Mutating an antibody Fv against proteinase inhibitor I78

The target is proteinase inhibitor I78 from Amnibacterium, or possibly one domain of it.

Target sequence: MTSDPRTWAAEHSAALVGLPSAAAEQEVEDAGLRPRIAGPDVVLTLEYRPDRITLVTDRAGLVTEVVPG

Starting Fv: VH: EVQLVQSGAEVKKPGASVKVSCEASGYDSTNLLVNWVRQATGQGPEWMGWMVLVTGKTGYAQKFQGRVTLTGDTSISTAYMELSSLRSEDTAVYYCARLIPLDEDYNYYVADLWGRGTLVTVSS VL: DIVMTQSPSILSASVGDRVTITCRASQTIENYLAWYQQKPAEAPKLLIYKASNLYSGVPSRFSGSGSGTEFTLTISSLQPDDFGIYYCQQNYKMKYNFGQGTKVEIK

In silico complex, binder last:
């Protein structure tokens, strides 16, 4: 059973922030959710996808924010 | 110039632990993501784990889970690898390497800079 | 863990030869594959990343191809400096397993 992305993001943000994006991506996939990587210059759309987790990263590729959708 | 400077060779007895240091210098030391790899004579390299210096986050290879501990000290830009319960088959050169994202999505990490290696010899 | 298998284990060749080394992954790693060259008593040096991209400063006679589970490294015209051991390495999902190596030696 996959987790609801809003609940999942709230519960896992602290563990994912500071990880390299590829490692965080694996954690999202292991939860049955779809990861999206958003680098520092990416303008995110308002589109919400109910099984997606957006991983916002800095220029070193480290996750700074975990956003449901 | 960015360099990874590793601590000197070590001779250990079975059952002991070893701690190898890897000091980063130069412009990139604040973003250090360190991969640890060992290589026994005549064998291929063997991945041990990685550590993000600034955050302390780690990922370990399954073979070394429980025996290797990766740590760091951001004030001196230094990463450490500690391997416990040493056995003769742990005799190897231990390398640290910097991982950098080389793709436009910041999602492909590869070692572009390696230390010179630290020989650890385990013998009775 | 994903197992990386290289072939051949030893390759004897002459200067000027075209050399091809194969690497197989036990499951798909997409294009998350790097190739390294190692000389005696030295650390590995990066040649190819993301299966086919030539790393900065690496001579253009080196090339990589493949995706999924099967990959090749090609040296179009072997030079004296190219003798050594070559390793493939997967880096899919921040796992860094190496192949066992291919020694390229003088025929």
């Amino acid at each position: 059973m996959t987790s609801d992305p809003r609940t999942w993001a709230a519960e896992h943000s602290a563990a994912l922030v500071g990880l390299p994006s590829a490692a965080a991506e694996q954690e999202v996939e292991d939860a049955g959710l779809r990861p999206r990587i958003a680098g520092p210059d990416v303008v995110l759309t308002l589109e919400y996808r109910p099984d997606r987790i957006t991983l916002v990263t800095d220029r070193a590729g480290l996750v700074t924010e975990v956003v449901p959708g | 110039e960015v360099q990874l400077v590793q601590s000197g060779a070590e001779v250990k007895k079975p059952g002991a632990s070893v701690k190898v240091s890897c000091e980063a210098s130069g412009y990139d030391s604040t973003n250090l993501l360190v991969n640890w790899v060992r290589q026994a004579t005549g064998q291929g390299p063997e991945w041990m784990g990685w550590m993000v210096l600034v955050t302390g986050k780690t990922g370990y290879a399954q073979k070394f889970q429980g025996r290797v501990t990766l740590t760091g000290d951001t004030s001196i830009s230094t990463a450490y690898m500690e391997l416990s319960s040493l056995r003769s088959e742990d005799t190897a050169v231990y390398y640290c390497a910097r991982l950098i994202p080389l793709d436009e999505d910041y999602n492909y990490y590869v070692a572009d800079l390696w230390g010179r290696g630290t020989l650890v010899t385990v013998s009775s | 863990d994903i197992v990386m298998t290289q072939s051949p284990s030893i390759l004897s060749a002459s200067v000027g030869d075209r050399v091809t080394i194969t690497c197989r992954a036990s499951q798909t790693i997409e294009n998350y594959l790097a190739w390294y060259q190692q000389k005696p008593a030295e650390a590995p040096k990066l040649l190819i990343y993301k299966a086919s991209n030539l790393y900065s400063g690496v001579p253009s006679r080196f090339s990589g191809s493949g995706s999924g589970t099967e990959f090749t490294l090609t040296i179009s015209s072997l030079q004296p400096d190219d003798f050594g051991i070559y390793y493939c390495q997967q880096n899919y999902k921040m796992k860094y397993n190496f192949g066992q190596g291919t020694k390229v030696e003088i025929k």

The site includes a loop and helix running from target Gly18 to Glu29, along with nearby loops around Pro40 and Ala60. Residues are numbered sequentially along each chain, without an antibody numbering scheme. All structures and outcomes here are computed predictions of the interface, not measurements.

1. The heavy-chain mutation P101V replaces a CDR-H3 proline that rests against target Ala60. The variant comes out ahead of the starting design in the prediction and becomes the current lead. Valine keeps the Ala60 contact, while heavy-chain Tyr106 reaches target Gly39 and heavy-chain Tyr109 gains a hydrogen bond to the Ala60 backbone. Heavy-chain Asn107 loses its contacts with target Ser21 and Ala22. Removing the rigid proline may let the loop settle more favorably.

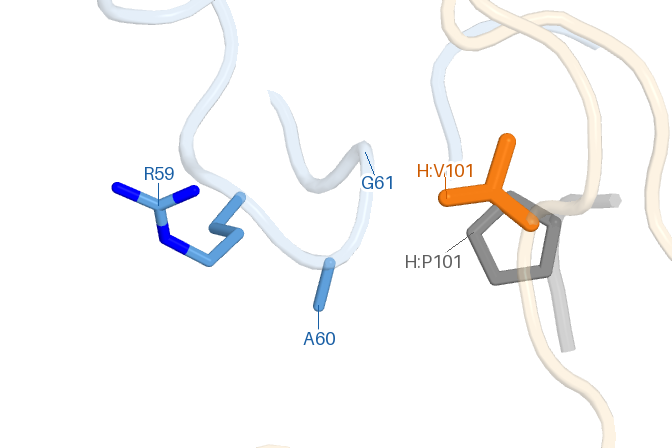
Heavy-chain P101V beside target Arg59, Ala60 and Gly61, with the old side chain gray, the new one orange and the target blue. The close-ups each come from a single predicted structure, whose polar contacts are dashed; a bond that most other predictions lack is treated as absent in the text.

2. Heavy-chain V101I enlarges the valine that now meets target Ala60. The prediction is essentially unchanged, so valine stays. Isoleucine contacts target Gly61 instead, and heavy-chain Lys57 loses its hydrogen bond to the target Ala14 backbone. The extra carbon seems to shift the contact without improving it.

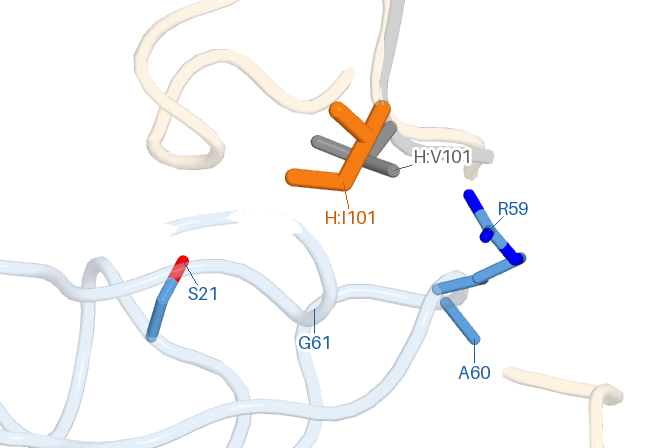
Heavy-chain V101I with target Ser21, Arg59, Ala60 and Gly61.

3. Heavy-chain L33W and D105L change a leucine lying against target Pro20 and an aspartate that grazes target Ile37. Together they are predicted to destabilize the complex greatly, and neither is kept. Each new residue has the same partner as before, but heavy-chain Tyr109 loses its bond to the target Ala60 backbone. Tryptophan may crowd Pro20, or the loop may need its aspartate; this variant cannot separate the two.

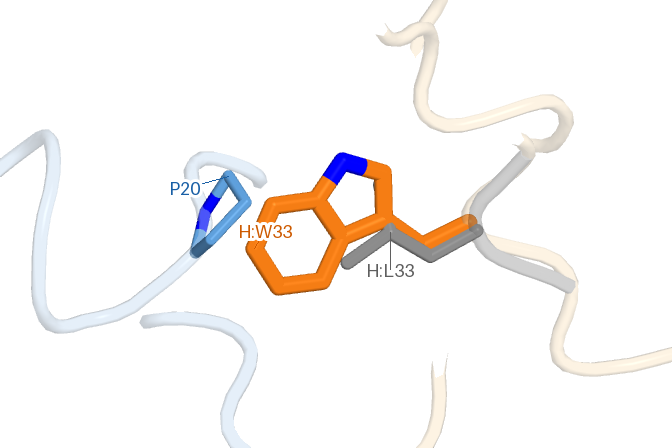
Heavy-chain L33W next to target Pro20.

4. In CDR-H1, heavy-chain N31I replaces an asparagine that only brushes target Ala60 in the current lead. The variant comes out about level and is set aside. Isoleucine finds no lasting contact, which suggests that a hydrophobic side chain has little to gain here. Heavy-chain Asn107 recovers its contacts with target Ser21 and Ala22, without a net benefit.

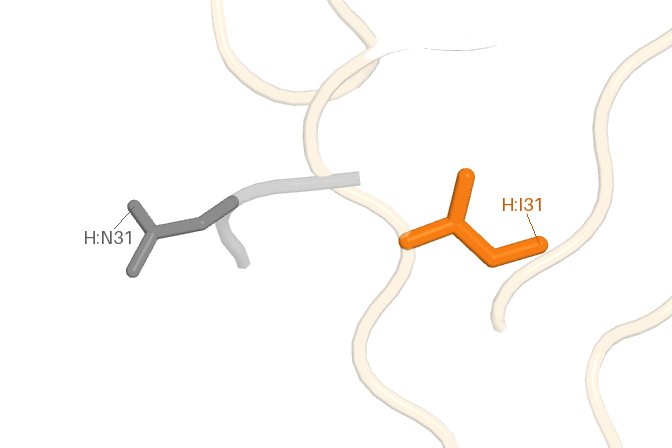
Heavy-chain N31I, with the old binder laid onto the new pose and no target residue near enough to draw.

5. Heavy-chain Y106E replaces a tyrosine that lies across target Gly39, Pro40, Arg59 and Gly61 and bonds through its own backbone to target Ser21. This variant falls far behind in the prediction. Glutamate holds none of those contacts, and heavy-chain Tyr109 loses its bond to target Ala60. Heavy-chain Glu104 now meets target Pro40 and forms a salt bridge with Arg59, but also approaches the like-charged target Asp41. The new charge pair apparently cannot replace a broad ring covering these loops.

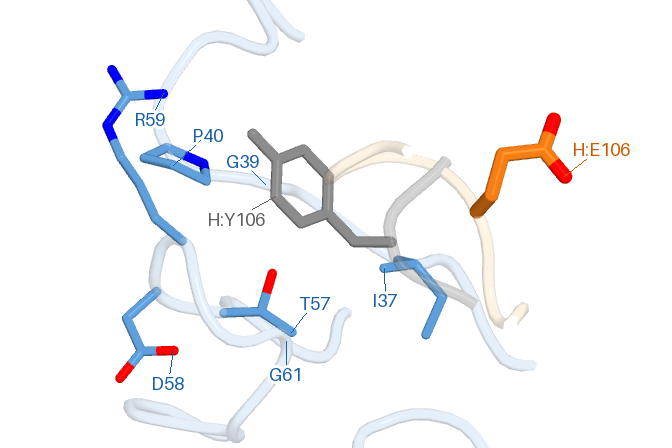
Heavy-chain Y106E among target residues including Gly39, Pro40, Arg59 and Gly61.

6. Heavy-chain N31D and T55S alter the asparagine at the edge of target Ala60 and a threonine that touches target Gly18 and hydrogen-bonds to its backbone. The pair is predicted to stabilize the complex, and both mutations enter the current lead. Asp31 sits more firmly against Ala60, while Ser55 preserves both Gly18 interactions. The closer Ala60 contact may help, but neither mutation can be credited alone.

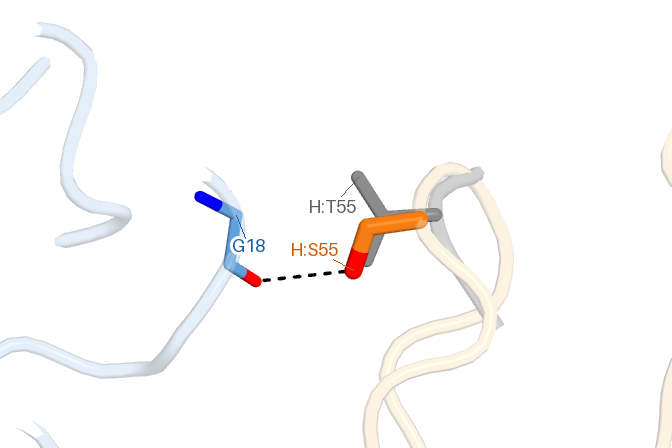
Heavy-chain T55S beside target Gly18.

7. Heavy-chain L32Y changes a leucine with no consistent target contact. The predicted result is about the same, and leucine remains. Tyrosine also fails to engage the target, probably because this position is too remote. Heavy-chain Tyr106 picks up target Gly61 and heavy-chain Asn107 bonds to target Ser21 and Ala22, to no clear advantage.

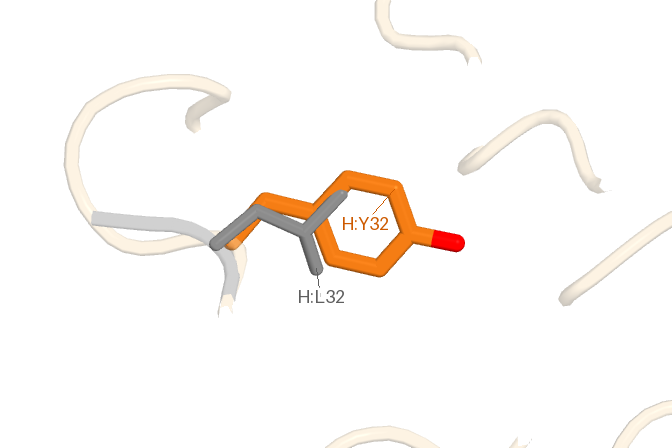
Heavy-chain L32Y, with no target residue close enough to show.

8. In CDR-H2, heavy-chain V54I extends a valine that skims target Leu62. The variant comes out neither ahead nor behind and is not adopted. Isoleucine touches Leu62 just as lightly, suggesting a position at the rim of the interface.

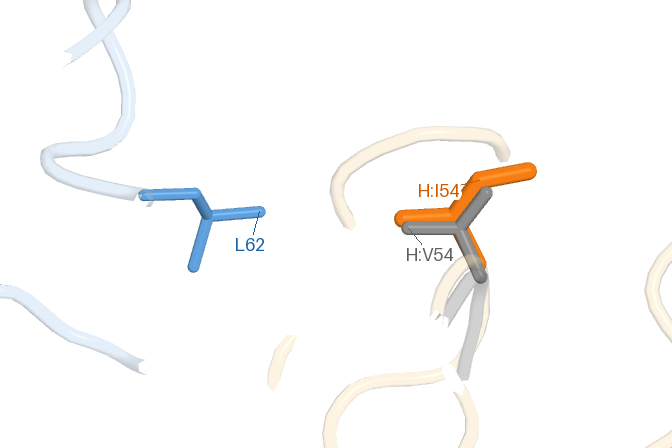
Heavy-chain V54I near target Leu62.

9. Heavy-chain K57P replaces a lysine that hydrogen-bonds to the backbones of target Ala14 and Ala15 and lies along Gly18 and Leu19. The mutation is predicted to destabilize the complex and is dropped. Proline retains only the Leu19 contact. The likely cost is the loss of lysine's long reach and its amino group, which suits the backbone carbonyls at the end of a helix.

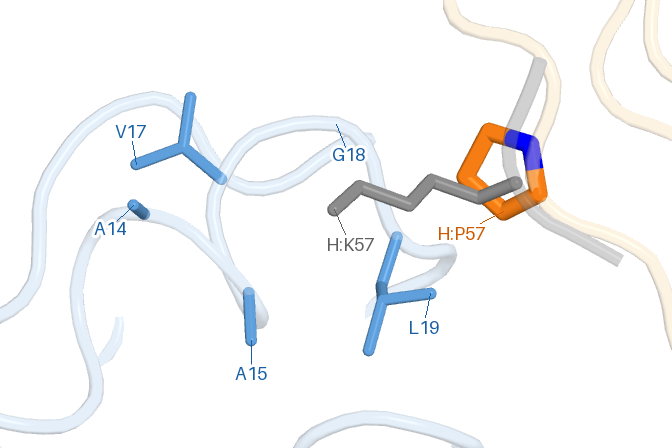
Heavy-chain K57P with target Ala14, Ala15, Val17, Gly18 and Leu19.

10. Heavy-chain Y106R exchanges the ring covering target Gly39, Pro40 and Arg59 for a positively charged side chain. It comes out behind the current lead in the prediction. The backbone bond to target Ser21 survives, and heavy-chain Asn107 gains a bond to target Glu25, but the ring's packing disappears. Since both charges fare poorly here, the missing aromatic surface is the likeliest cause.

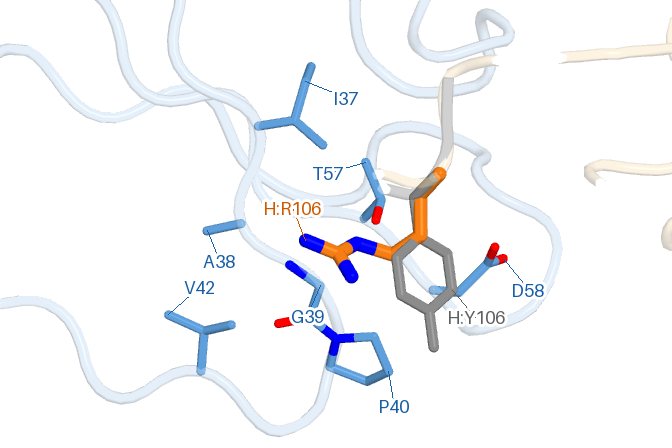
Heavy-chain Y106R near target residues including Ile37, Gly39, Pro40 and Asp58.

11. Heavy-chain W50E and V54T replace a tryptophan pressed against target Pro20 and Ala23 and the valine bordering target Leu62. The variant lands far behind in the prediction and is discarded. No reliable pose emerges, so its new contacts are unknown. Putting a charge where a large ring covered nonpolar surface is a plausible cause, though the mutations are not tested separately.

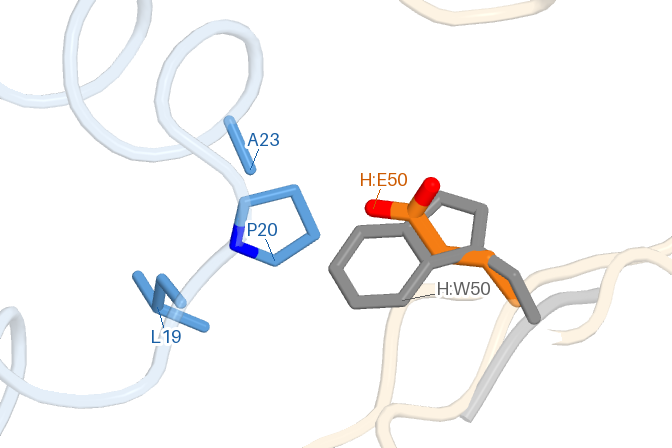
Heavy-chain W50E with target Leu19, Pro20 and Ala23.

12. Heavy-chain Y106F and Y109T change two CDR-H3 tyrosines. Tyr106 covers target Gly39, Pro40 and Arg59, while Tyr109 fits against target Pro20, Ala22 and Gly61 and bonds to the backbones of Ser21, Ala60 and Gly61. The combination is predicted to destabilize the complex and is not kept. Phe106 preserves its predecessor's contacts, whereas Thr109 has no steady partner. Heavy-chain Asn107 regains target Ser21 and Ala22. The contacts point toward position 109 as the source of the loss, without proving it.

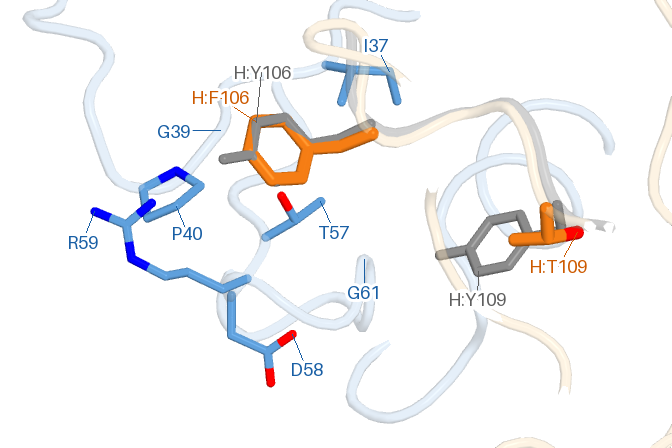
Heavy-chain Y106F and Y109T, with target residues including Gly39, Pro40, Arg59 and Gly61.

13. Heavy-chain Y109F removes only the hydroxyl from the tyrosine bonded to the backbones of target Ser21, Ala60 and Gly61. This variant comes out ahead in the prediction and becomes the current lead. Those bonds vanish, but the ring still meets target Pro20, Ala22 and Gly61. Heavy-chain Tyr106 gains target Gly61, and heavy-chain Asn107 bonds to target Ser21 and Ala22. Burying a hydroxyl means stripping away its water, and its hydrogen bonds here may not repay that cost.

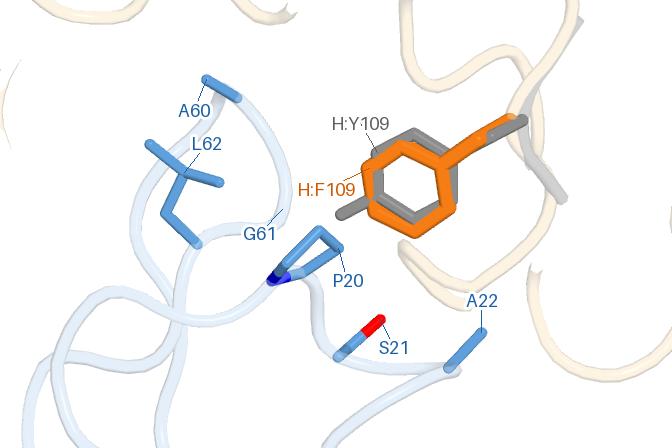
Heavy-chain Y109F among target Pro20, Ser21, Ala22, Ala60, Gly61 and Leu62.

14. Heavy-chain S55R replaces the serine that touches target Gly18 and bonds to its backbone. The prediction hardly moves, and serine is retained. Arginine loses the hydrogen bond but still lies against Gly18, so the bond may be dispensable or offset by the longer side chain.

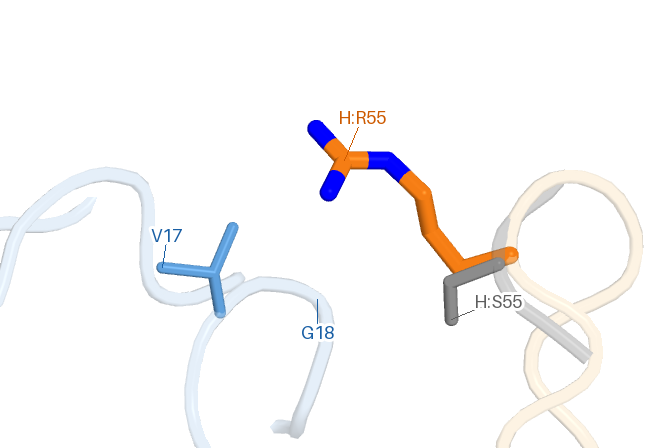
Heavy-chain S55R beside target Val17 and Gly18.

15. Heavy-chain V54S puts a small polar residue in place of a valine that now lacks a steady target contact. The variant roughly ties with the current lead, which stands. Serine just grazes target Leu62. As with isoleucine, the result suggests that this position contributes little.

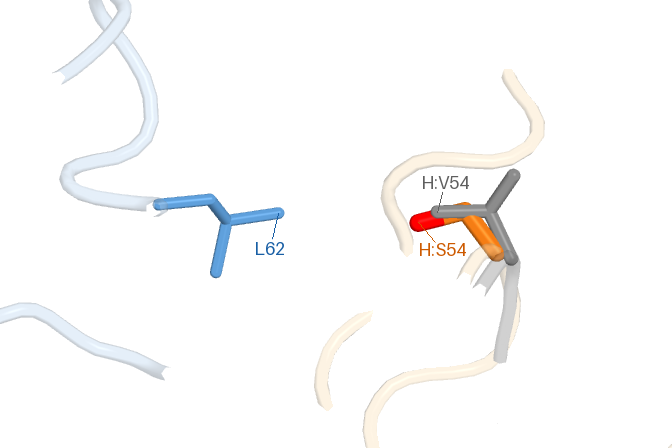
Heavy-chain V54S near target Leu62.

16. Heavy-chain F109V replaces the ring nestled against target Pro20, Ala22 and Gly61. The mutation is predicted to destabilize the complex severely, so phenylalanine stays. Valine makes no lasting contact, and heavy-chain Val101 loses target Ala60. Like threonine, valine is probably too short to fill the space the ring occupies.

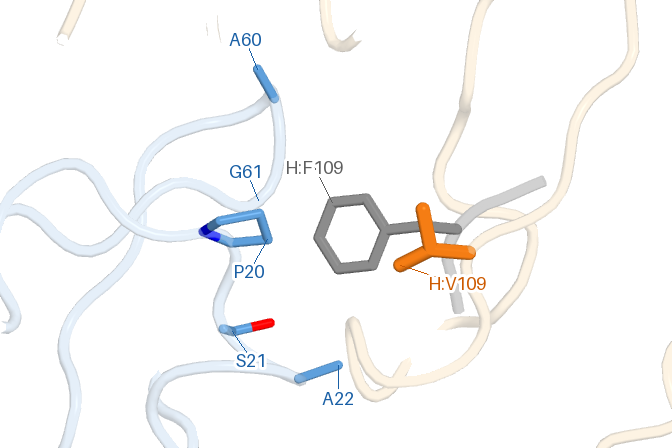
Heavy-chain F109V with target Pro20, Ser21, Ala22, Ala60 and Gly61.

The best design overall carries heavy-chain N31D, T55S, P101V and Y109F. It comes out far ahead of the starting Fv in the prediction, with a confidently modelled interface.

Final Fv: VH: EVQLVQSGAEVKKPGASVKVSCEASGYDSTDLLVNWVRQATGQGPEWMGWMVLVSGKTGYAQKFQGRVTLTGDTSISTAYMELSSLRSEDTAVYYCARLIVLDEDYNYFVADLWGRGTLVTVSS VL: DIVMTQSPSILSASVGDRVTITCRASQTIENYLAWYQQKPAEAPKLLIYKASNLYSGVPSRFSGSGSGTEFTLTISSLQPDDFGIYYCQQNYKMKYNFGQGTKVEIK

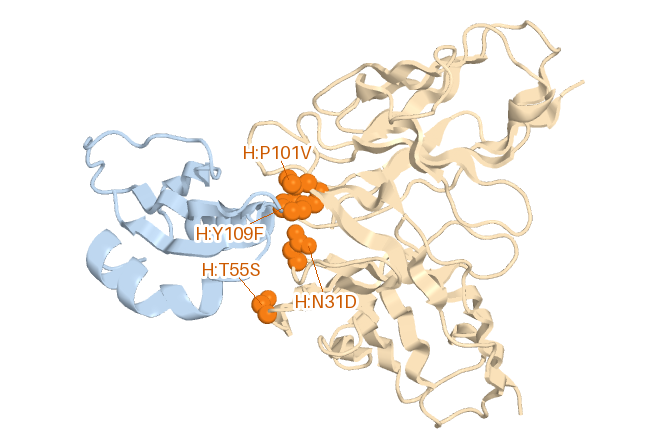
The final complex, with the target pale blue, the binder pale orange and the mutated side chains as orange spheres.

The predictions favor a binder that covers this site with aromatic rings. Heavy-chain position 109 needs a ring against target Pro20, Ala22 and Gly61, with phenylalanine preferred to tyrosine. Heavy-chain position 106 favors a ring over target Gly39, Pro40 and Arg59. Heavy-chain Trp50 probably serves similarly at target Pro20 and Ala23, although that evidence comes from a paired mutation.

Around this core, the predictions favor valine or isoleucine at heavy-chain position 101, lysine at 57 to reach the target backbone, and Asp31 together with Ser55. Light-chain Met94 contacts target Pro20, Ala22 and Ala23, and light-chain Lys93 forms a salt bridge with target Glu29, but neither is tested by mutation. Heavy-chain positions 32 and 54 tolerate the single changes tried, without gain. On the heavy chain, the predictions argue against a charge at 106, a short side chain at 109, proline at 57, and the pairs L33W with D105L and W50E with V54T.